# Designing a nanobody against a type 1 fimbrial protein

The target is a type 1 fimbrial protein from Atlantibacter subterranea, or possibly one domain of it.

Target sequence: MEINIRGNIMKKALMAVAVSAMFATGASLADTNTPATLSITGTVTDSTIPVACGVSLNTASVNLTGMVSSMKNQGQNVSGGTLVSMNVTGGAQCDQLVNNYGLAYKFVGTPDNADGTVLANTATGDTAAAGVGVGVFSVTGSAYSLGAHHNAKDTHGFSLALVKLNGQTATAGNVQSTLTVQLDRL

Starting nanobody, numbered sequentially like the target: QVQLVESGGGLVQAGGSLRLSCAASGRIDNIIFSGWFRQAPGKEREFVAVVYANSGGTDYAHSVKGRFTISRDNAKNTVYLQMNSLKPEDTAVYYCAVAILRPNGQNYYYWGQGTQVTVSS

Modelled complex:
């Protein structure tokens, strides 16, 4: 399953109107909101799964925001991320595989250019945030690494949050990213 | 204007049980989960338990797993937290939460006012 993540409110016209209103709030702040839109799409049938077992997500996209000053680093746990629920589809045979620990979710996407454990920001141009990626977490906030297996019997959702990339200076700007939720036969 | 109202808190001795209820005053569309969070004095609000709308699956904080059970009665639009084997460290204000995904892709949380749970030794 491929999930597209897109930045929220990327249009300069709307930001220009908001910036004009925010001029009265002291634009000297070093820490501004980093808006992000993440598209999380769908159902991807892994070719190693023998029938139409798939992944259902409650949404095709999410929008994240974060402030550089309060943002955690990749590798740290983050509570309060944006939650996405997921479940396996495909009927009774797929339910039986889930119940027997035969299926696992795997989170994949373009890895960051620091530790490679979170999603890269693929936004480009002079408004793109630097030194920021998208982390995938358990619903309780424990950090997940891309590519790790999570048994479908024990996993029902995940959370997403912006994180600072280790060894880099984070700057405010927009974020776009794509997350793919794969289903693997174990 | 949907409101979440918690009930069932109180004072209980260690080892005892309480059942919290959270009723919504109206219909909430696009629910991701319903659940409970808690905040002890001087600490940040922490996750306790959730039940997912789409799958019916549940997740628990490590500190409560095996002792607490979350459930939902869709006919009553109410979520419950059965708390067994209570410990003094479970003392906190417990907040009901319902998370939705709005059409613009942003999460929104409905929060209750909170109900006090005090566990004496």

Every structure and every judgment about binding here is computed rather than measured.

## CDR2 and its neighbors

The first mutant combines Y52->I, S55->Q and G57->P in the binder's CDR2. Y52 rests against target S85, H156 and G157, while S55 grazes target N87 and H156, and G57 grazes H156. The combination is predicted to be harmful, and the starting design remains the running best. No reliable pose emerges, so there are no new contacts to read. Isoleucine gives up a broad aromatic face and proline restricts the backbone, but the mutations cannot be judged separately.

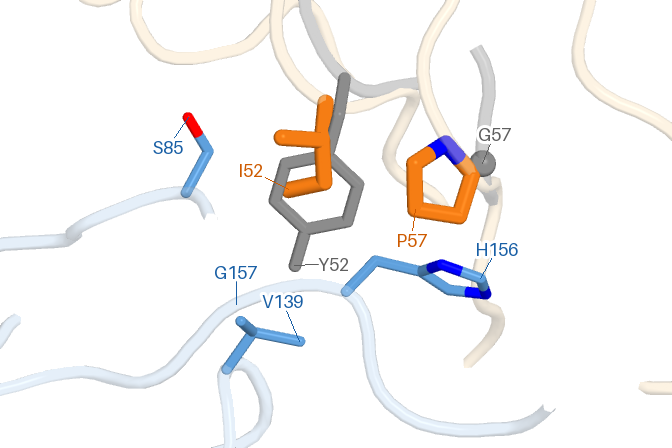
Y52->I and G57->P laid onto the earlier pose near target S85, V139, H156 and G157, with old side chains gray, new ones orange and target residues blue. Dashes in these pictures mark polar contacts in a single prediction; the description keeps to bonds found in a majority of the models.

The next mutant replaces two binder glycines, G57->T and G105->L. G57 lies at the edge of target H156, and G105, in CDR3, brushes target S61 and V62. This pair is also predicted to be harmful and is dropped. The binder cannot be placed with confidence. Glycine allows backbone angles that other residues resist, so one of the loops may be strained, though we cannot tell which.

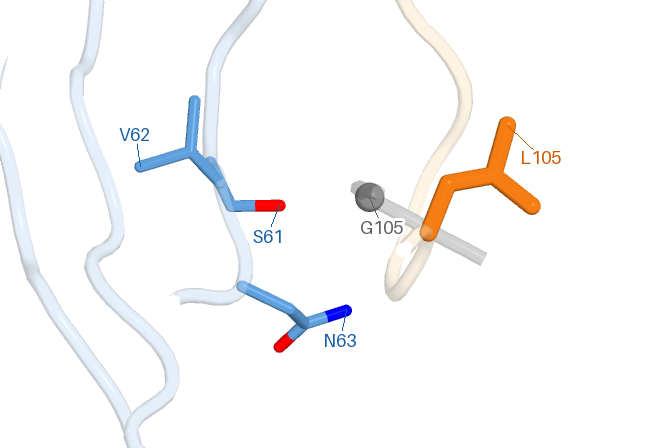
G105->L laid onto the earlier pose, beside target S61, V62 and N63.

F33->W and S55->Y both add aromatic bulk to the binder. F33, in CDR1, sits against target L83, and S55 has only its light contact with N87 and H156. The prediction is harmful, so neither mutation is kept. Again the pose is uncertain. Tryptophan may be too large for the space beside L83, but the tyrosine could equally be responsible.

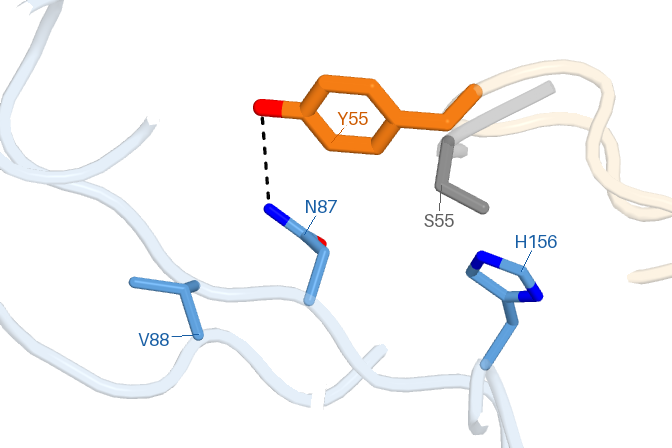
S55->Y near target N87, V88 and H156.

S55->N comes alone, putting an amide where the binder's serine skims target N87 and H156. Even this modest mutation is predicted to be harmful, and the running best stands. The model settles on no dependable pose, and the serine's faint contacts do not explain why. A lightly touching position is evidently not always free to vary.

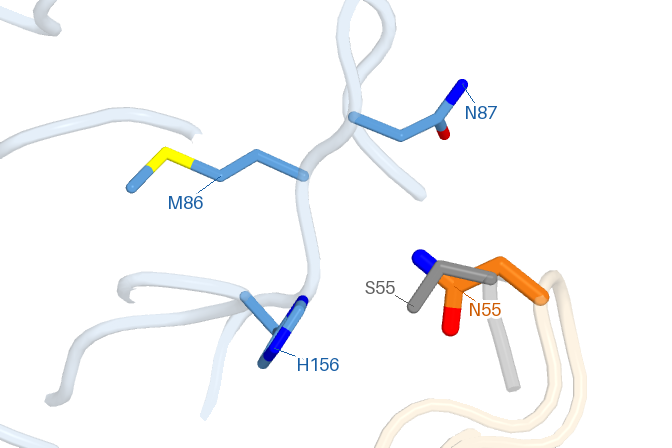
S55->N near target M86, N87 and H156.

F33->M and N54->V alter the binder's contact with target L83 and its hydrogen bond to target N87, respectively. Together they are predicted to be harmless, but with no advantage they are not adopted. M33 still lies against L83, and V54 packs against N87 in place of the hydrogen bond. The pose shifts: binder N107 reaches L83, while binder Y52 leaves S85 and binder D59 leaves V139. The gains and losses may roughly cancel.

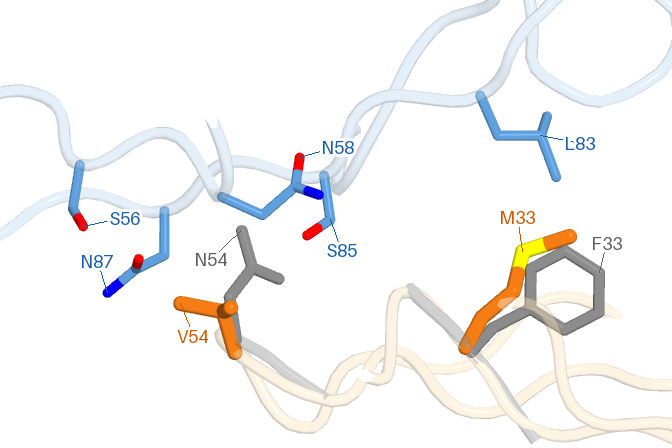
N54->V and F33->M, with the old binder laid onto the new pose, near target N58, L83, S85 and N87.

The following mutant carries S55->F, G57->Q and L101->V. Binder S55 and G57 both skirt target H156, with S55 also near N87, and L101 in CDR3 leans on target T59. The set is predicted to be harmful and is discarded. No trustworthy complex results. Valine may be too short to reach T59, although either CDR2 mutation could also account for the loss.

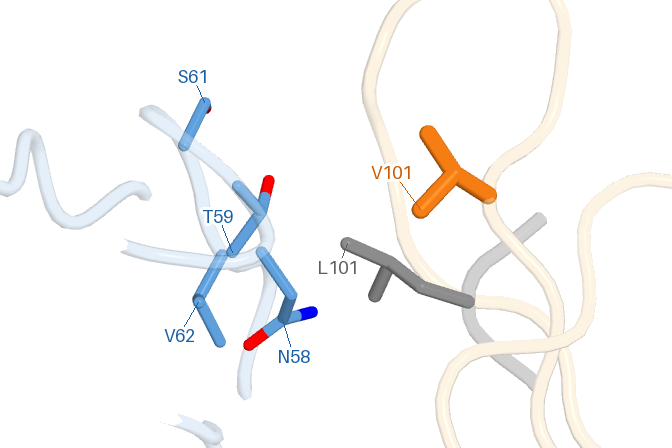
L101->V near target N58, T59, S61 and V62.

## The surface around target L83, S85 and H156

Y52->W enlarges the binder ring that covers target S85, H156 and G157. It comes with Q106->R, at a CDR3 position that packs against target N63. The pair is predicted to be very helpful and becomes the running best. W52 keeps the tyrosine's partners and extends to target V139, whereas R106 only brushes N63 and T65. Binder N107 gains contact with L83, and binder I32 lets go of N58. Glycine has no side chain, so target G157 plausibly leaves room for a broad indole to lie flat. That makes tryptophan the likelier contributor, though it is not tested apart from the arginine.

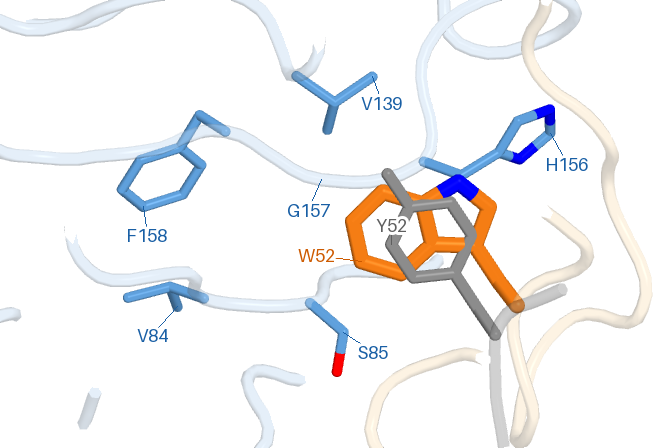
Y52->W among target V84, S85, V139, H156, G157 and F158.

N107->T changes a binder residue that now touches target T82 and L83 and hydrogen-bonds to the L83 backbone. On its own it is predicted to be helpful, and it is carried forward. T107 retains both the hydrogen bond and the packing on L83, though not the contact with T82. Threonine offers a hydroxyl and a methyl group on a compact frame, which probably suits a spot where polar backbone lies beside a hydrophobic side chain.

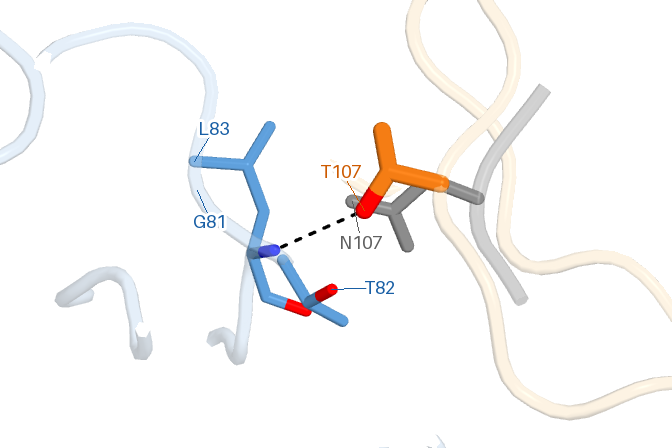
N107->T beside target G81, T82 and L83.

N54->D and T107->D introduce negative charges into the binder. In the running best, N54 makes only glancing contact with target N58, S85 and N87, while T107 holds L83 through packing and the backbone hydrogen bond. The predicted effect is very harmful, and both mutations are rejected. No convincing pose is found. Aspartate is costly to pull out of water, and none of these target partners offers a positive charge in return. That could be the problem at either position.

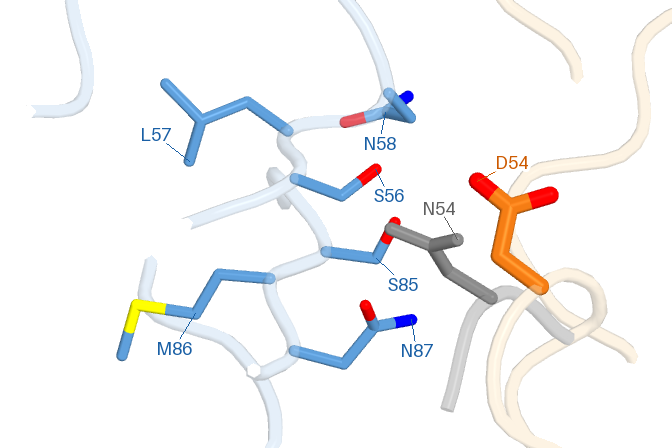
N54->D near target N58, S85, M86 and N87.

## CDR3 along target T59 to T65

The next mutant pairs N54->S with G105->N. Binder N54 is loosely placed by target N58, S85 and N87, and the backbone of G105 now hydrogen-bonds to the backbone of target N63. This mutant is predicted to be helpful and takes over as the running best. S54 forms a hydrogen bond to target S85. N105 preserves the backbone bond and adds packing against target S61 and V62. Either could explain the gain, since a short hydroxyl finds a partner and a side chain covers surface that glycine leaves mostly bare.

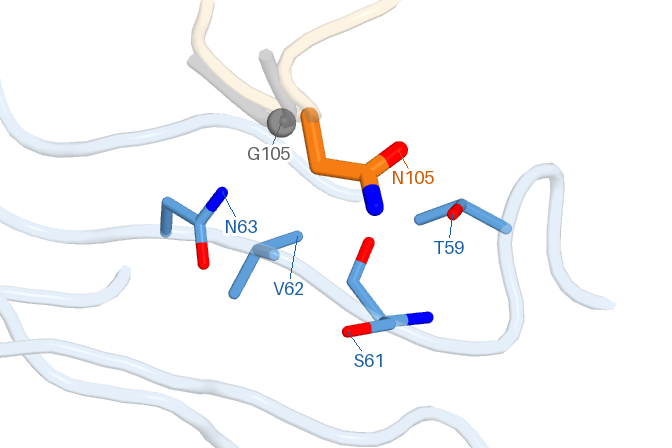
G105->N beside target T59, S61, V62 and N63.

R106->K and Y109->K place lysines in the binder's CDR3. R106 by now rests on target N63, and Y109 just reaches target L83. These mutations are predicted to be strongly harmful, so the running best is unchanged. The binder's placement becomes unreliable. Lysine keeps arginine's charge but lacks its flat guanidinium group, and losing the tyrosine might unsettle the loop. The blame cannot be assigned to one of them.

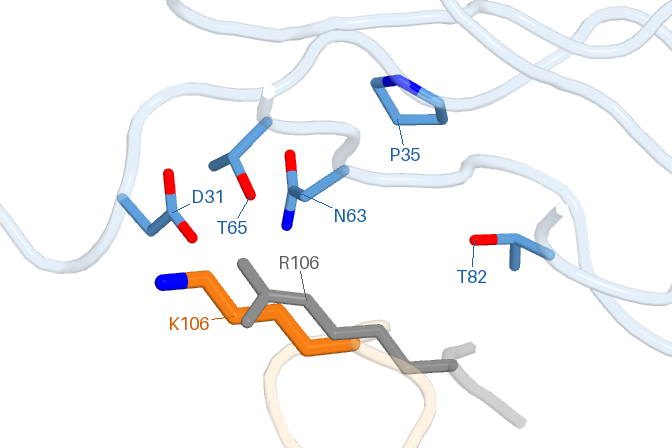
R106->K near target N63, T65 and T82.

F33->Y, G57->S and L101->F each enlarge a binder residue. F33 contacts target L83 and V139, G57 grazes H156, and L101 lies on T59. A large harmful effect is predicted, and the mutant is set aside. Y33 retains L83 but loses V139, S57 packs against H156, and F101 stays on T59. Elsewhere, binder I32 and T107 lose their packing on L83, and N105 loses S61. The added bulk may nudge the loops out of position, so a mutated residue can keep its own partner while its neighbors lose theirs.

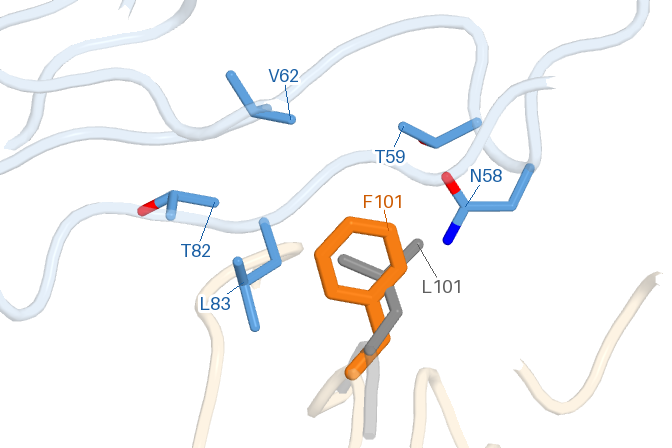
L101->F near target N58, T59, V62, T82 and L83.

## Target L83, V139 and N63

F33->V shrinks the binder side chain that touches target L83 and V139. Alongside it, N104->T changes a residue with a backbone hydrogen bond to target N63. The result is predicted to be neutral, and the running best stays. V33 hardly reaches L83, but binder V50 now packs against V139 and R106 hydrogen-bonds to target T65, perhaps making up the loss. T104 keeps the bond to N63, as is reasonable for an interaction made through backbone.

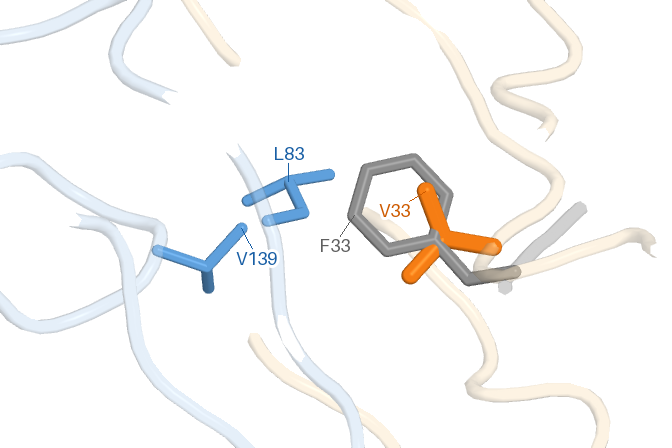
F33->V near target L83 and V139.

F33->I, N104->D and N105->L act on the same regions. Binder F33 spans target L83 and V139, N104 and N105 both make backbone hydrogen bonds with N63, and N105 also covers S61 and V62. The combination is predicted to be helpful, and all three mutations enter the running best. I33 packs against L83, with binder V50 taking up V139. Both bonds to N63 persist, and L105 extends its packing across S61, V62 and N63. Isoleucine's longer reach than valine and leucine's nonpolar surface are plausible benefits, but no mutation is isolated. L105 also appeared in the harmful mutant with G57->T, which suggests that the threonine or the earlier background was the trouble there.

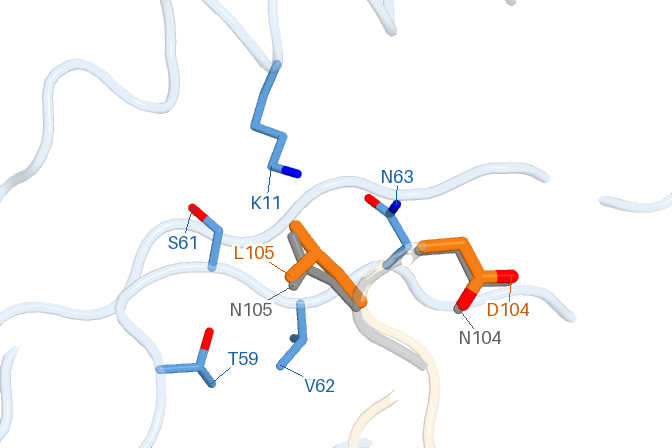
N105->L and N104->D near target T59, S61, V62 and N63.

## CDR2 beside target N87

S55->R puts a long, positive side chain where the binder's serine lightly touches target N87 and H156. It is predicted to be harmless, with no clear benefit, and is not retained. R55 packs against N87, hydrogen-bonds to the backbone of target V88 and forms a salt bridge with target D95. However, binder S54 loses its hydrogen bond to S85, which may offset those gains. Since arginine is tolerated, size alone cannot explain the earlier harmful mutants at position 55.

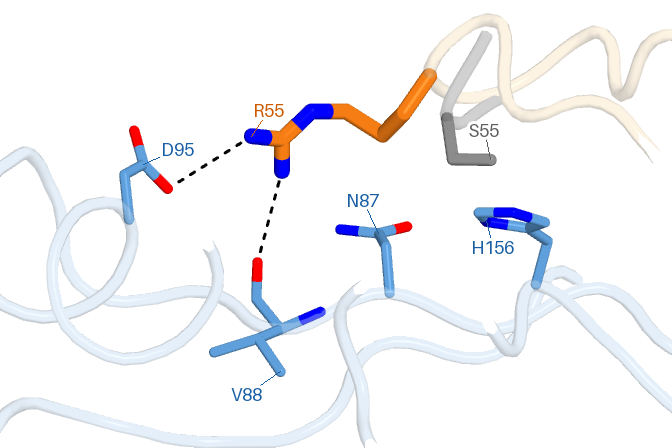
S55->R near target N87, V88, D95 and H156.

## What the target asks of a binder

The best design overall carries F33->I, Y52->W, N54->S, N104->D, G105->L (by way of asparagine), Q106->R and N107->T. It is predicted to be far better than the start, with a confidently modelled interface.

Final sequence: QVQLVESGGGLVQAGGSLRLSCAASGRIDNIIISGWFRQAPGKEREFVAVVWASSGGTDYAHSVKGRFTISRDNAKNTVYLQMNSLKPEDTAVYYCAVAILRPDLRTYYYWGQGTQVTVSS

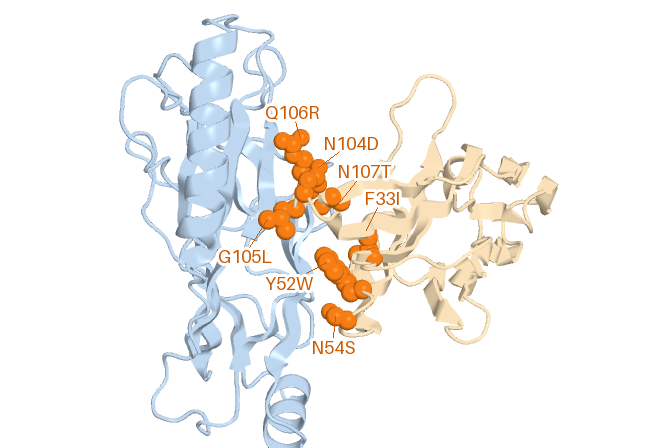
The final complex, with the target pale blue, the binder pale orange and side chains that differ from the start as orange spheres.

The predictions favor a broad aromatic side chain at binder position 52, where tryptophan covers target S85, V139, H156 and G157. Binder F47, V50 and D59 also surround V139, and a small hydroxyl at position 54 bonds to S85. Target L83 is best met by binder isoleucines at 32 and 33 and by threonine at 107, which also bonds to its backbone. In CDR3, the favored arrangement has backbone hydrogen bonds from positions 104 and 105 to target N63, leucines at 101 and 105 against target T59 and S61 to N63, and arginine at 106 over N63 and T65.

The predictions disfavor asparagine at binder position 55, where serine suffices and arginine adds no net gain. Other cautions come only from combined mutations: isoleucine at 52, rings larger than phenylalanine at 33, aspartates at 54 and 107, lysines at 106 and 109, and replacements of G57 or L101. Overall, the modelled interface favors close packing and hydrogen bonds to the target's backbone, and new contacts appear to help most when the existing ones around them survive.